# Nanobody Replacements Against a Sphingomonas DUF1579 Protein

The target is a DUF1579 domain-containing protein from Sphingomonas: MIRPTLRLALLPAALALAAAAHPPEIEQQLAFLAGDWTMAGKESQYRDNCTWFDDRSFIVCDTTDGRPGGHHSVAVLGWSKADGHFTYQQYDNSGRSRTERCYPNDRKGITCLGSLKTDEGFVETRSHIWPTPTGLGISQDRATNGGAFKEVGRVDYIRRR

The starting binder is a nanobody, numbered sequentially: EVQLVESGGGLVQAGGSLRLSCAASGFLFDGARVTWYRQAPGKEREWVAAINQNKKTLYADSVKGRFTISRDNSKNTVYLQMNSLKPEDTAVYYCNVRENIPFEISFSYWGQGTQVTVSS

The two are predicted to dock like this:
Amino acid sequence: MIRPTLRLALLPAALALAAAAHPPEIEQQLAFLAGDWTMAGKESQYRDNCTWFDDRSFIVCDTTDGRPGGHHSVAVLGWSKADGHFTYQQYDNSGRSRTERCYPNDRKGITCLGSLKTDEGFVETRSHIWPTPTGLGISQDRATNGGAFKEVGRVDYIRRR
Amino acid sequence: EVQLVESGGGLVQAGGSLRLSCAASGFLFDGARVTWYRQAPGKEREWVAAINQNKKTLYADSVKGRFTISRDNSKNTVYLQMNSLKPEDTAVYYCNVRENIPFEISFSYWGQGTQVTVSS
């Protein structure tokens, strides 16, 4: 017969361990993104400057493409306490915004899930970013109308000097 | 799969007009930036006109007042209306489409080009 006092002794220790606002590894999982990034051969044109927000729960990226009519956006990636997962949010210079759910990937990076409506139907997207020996790898794959995923593009970032 | 097809090129006398089209499949133009480029023989490809997701337009100085870029999102097509054409406008014209995706990749797609020849 199990005595009630043995069960009560275990509960206080478990409660003492449950204090963290978010897991400490969240910062470790995002740290590879922090930096001032560009693409080789486009250093005077393209910049992606990613910095930590105050409490290190989020990376904020300010992206510019200096070509005529070029892209400018701000994006926030990190652990959302309200959502209970990683969230990617972007706002750009055409007035568009997007929000995607994200999770760690097997390349020590992050994958974000999204969708598009196209003239050929509904497209599911997976956007991947991961550390490489020279910087960052970035790719997207797509599946149209529930079909197989196919990679549609790949770029590599290097650090700005 | 993303595909771009330019059309509407041809031979025209100086002072004439042409309307180029760039038809896309595999994505919706309402999320894309579209730029017309041109390349004359022996020259580098140069920027001509651009239209963004908000339908804001931008023109190279050499074509301002003569060329008009527009988009019809229901047909997934961008147009370049070229008026008051000059021999120096002779080139292969290319449509370039840029998408925004997460992590700020700007994927870029090119068409095969359409020839415009302006005779004097």
């Amino acid at each position: 017969m199990i005595r009630p006092t043995l069960r009560l002794a275990l509960l206080p220790a478990a409660l003492a361990l449950a204090a963290a606002a978010h897991p400490p590894e969240i910062e470790q999982q995002l740290a590879f993104l922090a930096g001032d990034w560009t693409m080789a051969g486009k250093e005077s044109q393209y910049r992606d400057n990613c910095t930590w927000f105050d409490d290190r729960s989020f990376i904020v990226c300010d992206t510019t493409d200096g070509r005529p009519g070029g892209h400018h956006s701000v994006a926030v990636l990190g652990w959302s306490k309200a959502d209970g997962h990683f969230t990617y949010q972007q706002y750009d210079n055409s007035g568009r915004s997007r929000t995607e759910r994200c999770y760690p990937n097997d390349r020590k990076g992050i994958t974000c899930l999204g969708s598009l409506k196209t003239d050929e139907g509904f497209v599911e997207t997976r956007s991947h970013i991961w550390p490489t020996p020279t910087g960052l790898g970035i790719s997207q794959d797509r599946a149209t109308n529930g079909g197989a995923f196919k990679e549609v593009g790949r770029v590599d970032y290097i650090r700005r000097r | 799969e993303v595909q771009l097809v330019e059309s509407g090129g041809g031979l025209v006398q100086a002072g004439g007009s042409l309307r180029l089209s760039c038809a896309a499949s595999g994505f919706l133009f309402d999320g894309a930036r579209v730029t017309w480029y041109r390349q004359a023989p022996g020259k580098e490809r140069e920027w001509v006109a651009a239209i963004n997701q908000n339908k804001k337009t931008l023109y190279a100085d050499s074509v301002k007042g003569r060329f008009t870029i527009s988009r019809d999102n229901s047909k997934n097509t961008v147009y370049l209306q070229m008026n008051s054409l000059k021999p120096e406008d002779t080139a292969v014209y290319y449509c370039n489409v840029r998408e925004n995706i997460p992590f700020e990749i700007s994927f870029s797609y090119w068409g095969q080009g359409t020839q415009v020849t302006v005779s004097s």

All structures and binding effects here are a model's predictions, presumably reasonable but not measured.

## Candidate 1: P102F

Problem: In the binder's CDR3, P102 rests against target Y88, R98, E100 and S127. Is the P102F candidate worse at binding than the starting template?

Solution: No, it is predicted to be better. F102 keeps target Y88 and S127 and trades the charged neighbors for C112, I129 and I138. The larger ring probably fills this hydrophobic patch more fully. P102F joins the template.

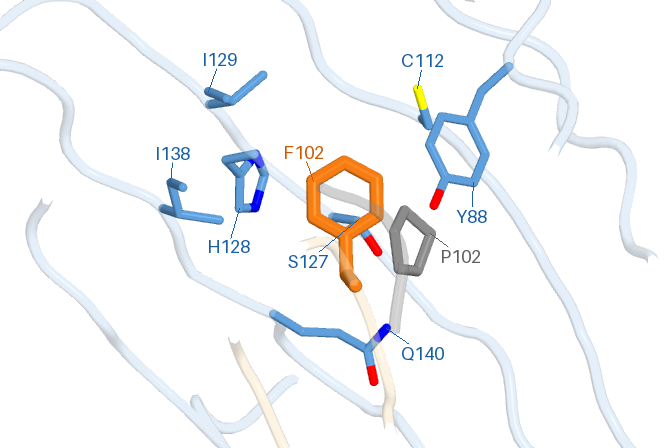
P102F near target Y88, I129 and I138, with the old side chain gray, the new one orange and target residues blue. Only one of the repeated predictions is pictured each time, with dashes for its possible hydrogen bonds; the text follows the consensus of the predictions, so the two can differ.

## Candidate 2: N100Y and S106H

Problem: In CDR3, binder N100 touches and hydrogen-bonds to target H71, while binder S106 has no lasting contact. Do N100Y and S106H make a weaker or stronger partner?

Solution: Stronger, the prediction suggests. Y100 lies against target H71 and D65, hydrogen-bonding to the latter, and H106 meets target Y46. Both rings plausibly add buried surface, though their contributions cannot be separated. Both enter the template.

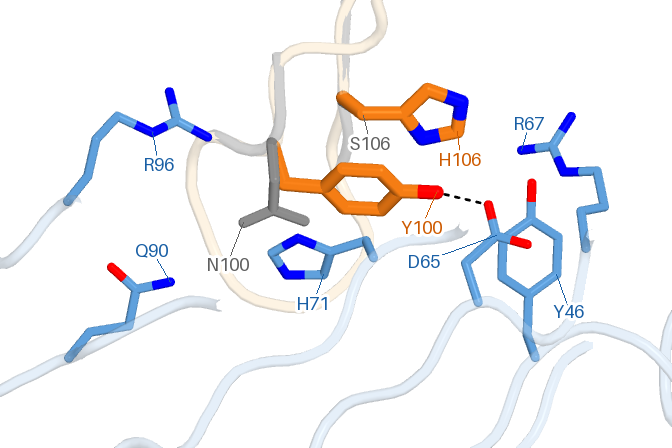
N100Y and S106H near target Y46, D65 and H71.

## Candidate 3: Q53S and E104G

Problem: Binder Q53, in CDR2, touches target S94. Binder E104, in CDR3, lies against target M39, Y46, T63 and Y157, near the like-charged D48. Is the template improved by Q53S with E104G?

Solution: It appears not; predicted binding worsens. S53 hydrogen-bonds to the target's S94 backbone. G104 makes backbone hydrogen bonds to target Y46 and Y157 but has no side chain to pack. That loss may outweigh the relief of charge repulsion, though Q53S could also contribute. Neither is kept.

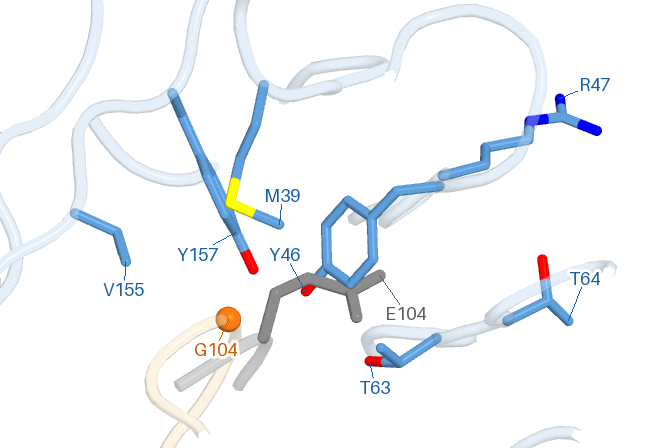
E104G near target M39, Y46, T63 and Y157.

## Candidate 4: E99D

Problem: Binder E99, in CDR3, only grazes target R96. Determine whether binding rises after E99D.

Solution: No, it falls in the model, even though D99 forms a salt bridge with target R96. Binder G31 and Q53 both lose hold of target S94, so the shorter acid may gain its partner at the neighboring loops' expense. The template keeps E99.

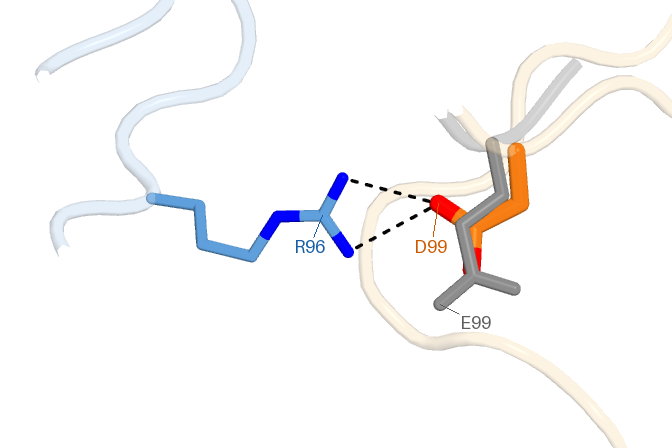
E99D beside target R96.

## Candidate 5: Q53G

Problem: The side chain of binder Q53 still rests on S94, in a target loop. Would the Q53G candidate outcompete the template?

Solution: Yes, it is predicted to. The G53 backbone hydrogen-bonds to target S94, and binder N52 bonds to the target's N93 backbone. Binder R33 exchanges its hydrogen bond to target G69 for one to H71 and a salt bridge with D92. Removing the side chain probably lets CDR2 settle closer. Q53G is carried forward.

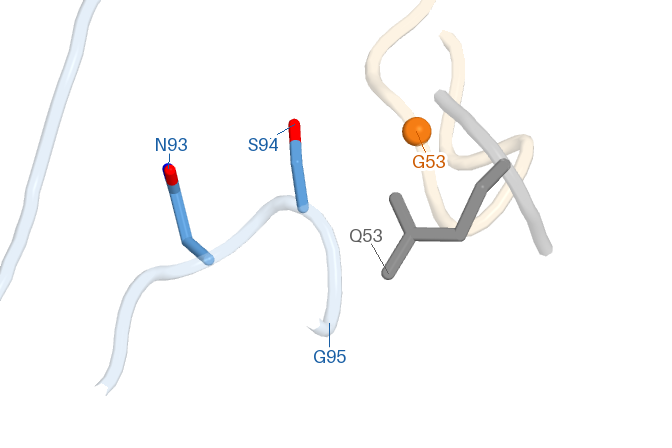
Q53G beside target N93, S94 and G95.

## Candidate 6: L58Y and I105L

Problem: Binder L58, in CDR2, touches target P68. Binder I105, in CDR3, covers target strand residues I138, S139, G153, R154 and V155. What do L58Y and I105L do to affinity?

Solution: They lower predicted affinity. Y58 contacts target G69 instead of P68, L105 trades target I138 for Q140, and binder R33 loses its bonds to target H71 and D92. Either change of shape could disturb the fit. The template stands.

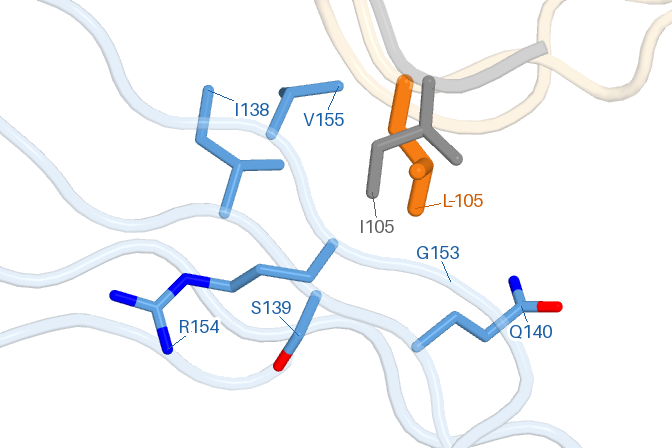
I105L near target I138, Q140 and V155.

## Candidate 7: F29Y and E104G

Problem: Binder F29, in CDR1, makes no steady contact. Binder E104 lies against target M39, Y46, T63 and Y157, now near the acidic D65. Is the candidate with F29Y and E104G worse at binding than the template?

Solution: Yes, it is computed to be worse. Y29 likewise finds no partner, G104 offers only backbone hydrogen bonds to target Y46 and Y157, and binder R33 leaves target H71 and D92. This second setback involving E104G suggests that the glutamate's packing matters, although neither candidate isolates it. Both replacements are dropped.

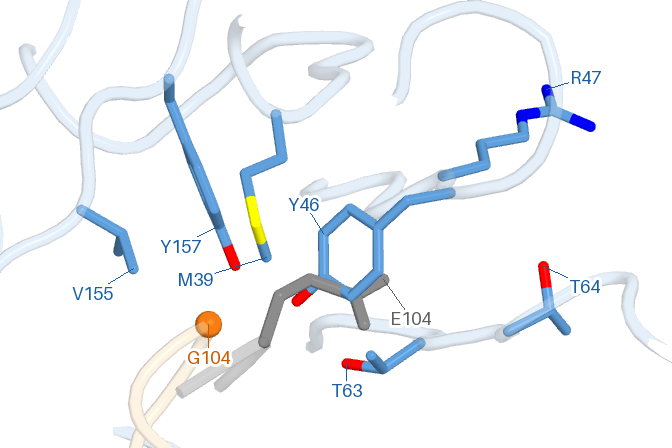
E104G near target Y46, T63 and Y157.

## Candidate 8: L28M and G53P

Problem: Binder L28, in CDR1, brushes target R96, and the binder's G53 backbone hydrogen-bonds to target S94. Do L28M and G53P make a weaker or stronger partner?

Solution: Much weaker, according to the prediction. M28 only skims target K117. P53 touches target S94 without the hydrogen bond, and binder G31 loses its own bond to that serine. Proline restricts the backbone and lacks an amide hydrogen, making it the likelier culprit, but L28M is not cleared. Neither is kept.

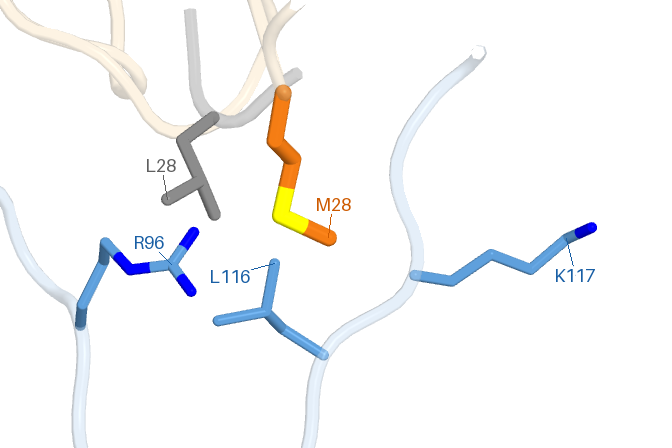
L28M near target R96, L116 and K117.

## Candidate 9: L28W and H106W

Problem: Binder L28 makes only glancing contact with target R96, while binder H106 rests on target Y46 and hydrogen-bonds to R67. Is the template improved by L28W with H106W?

Solution: It appears not; modelled binding worsens greatly. W28 settles against target R96, and W106 touches target Y46 and R67, hydrogen-bonding to Y46. However, binder Y100 and F103 lose their packing against target D65 and D48, respectively. The added bulk may displace CDR3, with either tryptophan possibly responsible. The template is unchanged.

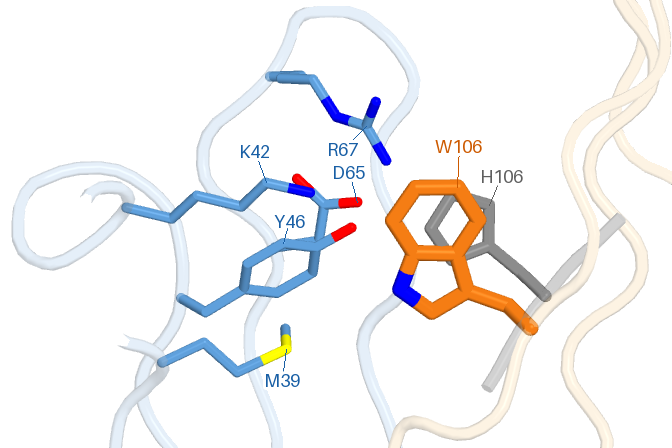
H106W near target Y46, D65 and R67.

## Candidate 10: F27Y

Problem: Binder F27, in CDR1, has no persistent contact with the target. Determine whether binding rises after F27Y.

Solution: No, predicted binding falls sharply. Y27 merely brushes target D119, and binder F103 gains contact with target Y157. These contacts do not explain the drop; perhaps the hydroxyl disturbs CDR1's own packing. F27 stays.

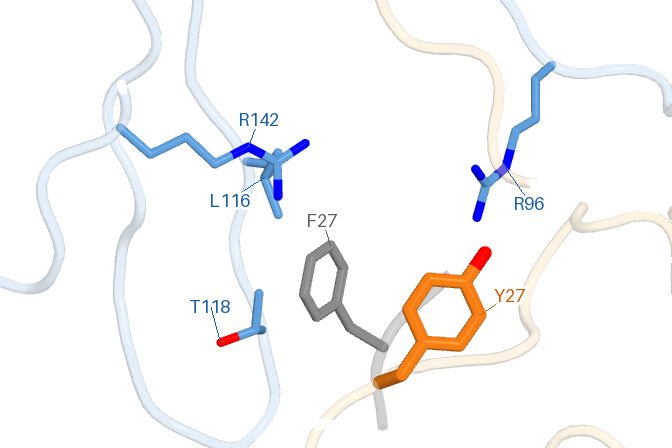
F27Y near target R96, L116 and T118.

## Candidate 11: F102M

Problem: Binder F102 sits against target Y88, S127, I129 and I138. Would the F102M candidate outcompete the template?

Solution: No, it is expected to lose by a wide margin. M102 touches target Y88, C112 and S127 but misses both isoleucines, as proline did. Hydrophobicity alone seems insufficient here, where a broad, rigid ring probably fits best. F102 stays.

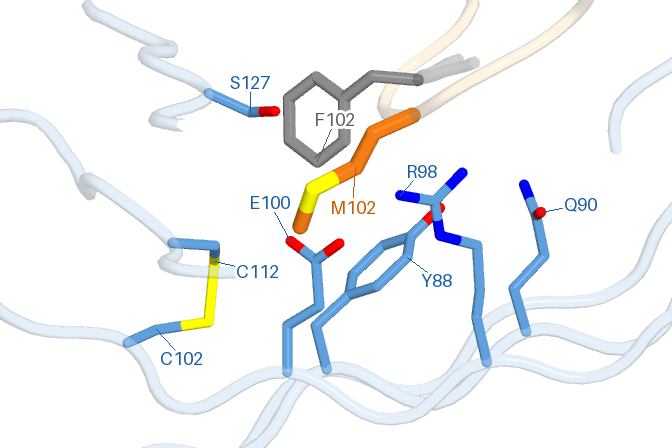
F102M near target Y88, C112 and S127.

## Candidate 12: A50L

Problem: Binder A50, in CDR2, lightly touches target loop residues P68 and G69. What does A50L do to affinity?

Solution: It lowers computed affinity. L50 presses on target G69, while binder R33 loses its bonds to target H71 and D92, and binder G53 its bond to target S94. The larger side chain may prop the surfaces apart. The template keeps A50.

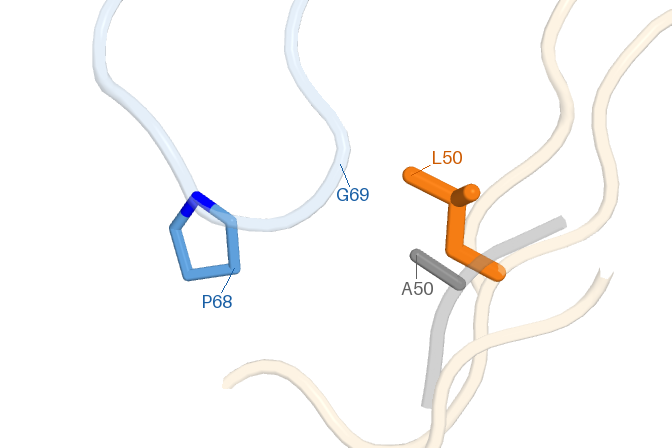
A50L beside target P68 and G69.

## Candidate 13: I105N

Problem: Binder I105 lies across target I138, S139, G153, R154 and V155. Is the I105N candidate worse at binding than the template?

Solution: Yes, it is predicted to be far worse. N105 leaves that patch and only grazes target D65 and R67. A polar amide is probably a poor match for the surface around target I138 and V155, so CDR3 loses an anchor. I105 stays.

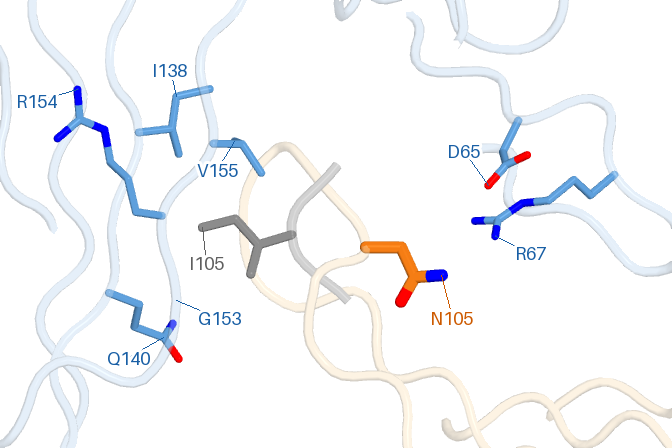
I105N with target D65, R67, I138 and V155.

## Candidate 14: Y100S and F107E

Problem: In CDR3, binder Y100 touches target H71 and hydrogen-bonds to D65, while binder F107 leans on target R142 and V152. Do Y100S and F107E make a weaker or stronger partner?

Solution: Far weaker, the model suggests. It cannot place this candidate reliably, so no new contacts can be described. Removing two aromatic rings plausibly costs too much packing, but the share of each is unknown. Both replacements are discarded.

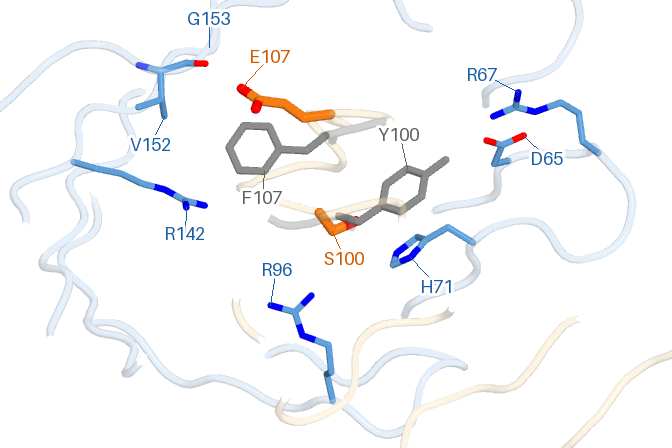
Y100S and F107E with target D65, H71, R142 and V152.

## Candidate 15: I101M

Problem: Binder I101, in CDR3, touches target Q140 and hydrogen-bonds through its backbone to target R98. Is the template improved by I101M?

Solution: It appears not; predicted binding worsens. M101 retains the backbone bond but loses target Q140. Branched isoleucine may hold this stretch in place better than flexible methionine. I101 stays.

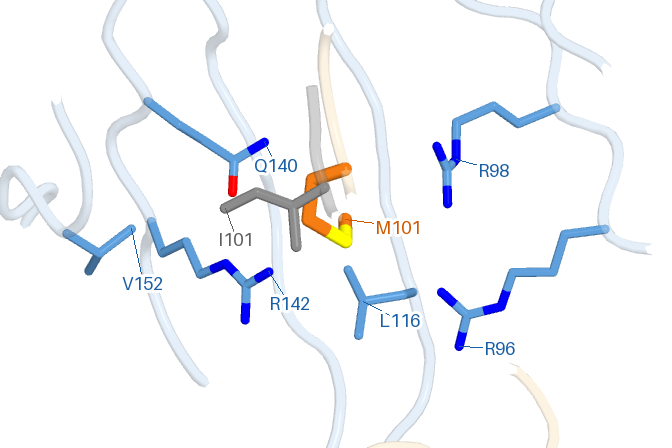
I101M near target R98 and Q140.

## What the predictions favor

The best design is candidate 5, carrying Q53G, N100Y, P102F and S106H. It is predicted to bind far better than the start, with a confidently modelled interface: EVQLVESGGGLVQAGGSLRLSCAASGFLFDGARVTWYRQAPGKEREWVAAINGNKKTLYADSVKGRFTISRDNSKNTVYLQMNSLKPEDTAVYYCNVREYIFFEIHFSYWGQGTQVTVSS

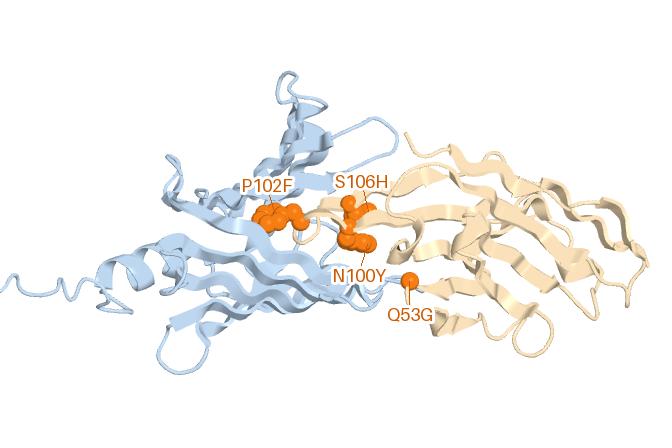
The final complex, with the target pale blue, the binder pale orange and side chains that differ from the start as orange spheres.

The predictions favor a CDR3 that lays aromatic and branched hydrophobic side chains across the target's strands. Single replacements support phenylalanine at binder 102, against target Y88, I129 and I138, and isoleucine at binder 101 and 105, against target Q140 and the I138/V155 patch, respectively. Binder F103, never varied, shares the patch that F102 occupies. Paired replacements give less certain support to rings at binder 100, 106 and 107, and to the packing of binder E104 despite a nearby target acid.

Against the target's loops, the predictions favor small residues: alanine at binder 50 and glycine at 53. These seem to leave room for backbone hydrogen bonds to target S94 and for binder R33 to reach target H71 and D92.

They argue against a polar residue at binder 105, methionine at 101 or 102, extra bulk at 50, aspartate at 99 and tyrosine at 27. Proline at 53, glycine at 104 and tryptophan at 28 or 106 are also suspect, though none is tested alone. A new salt bridge or a larger side chain does not appear to pay when existing contacts are lost in exchange.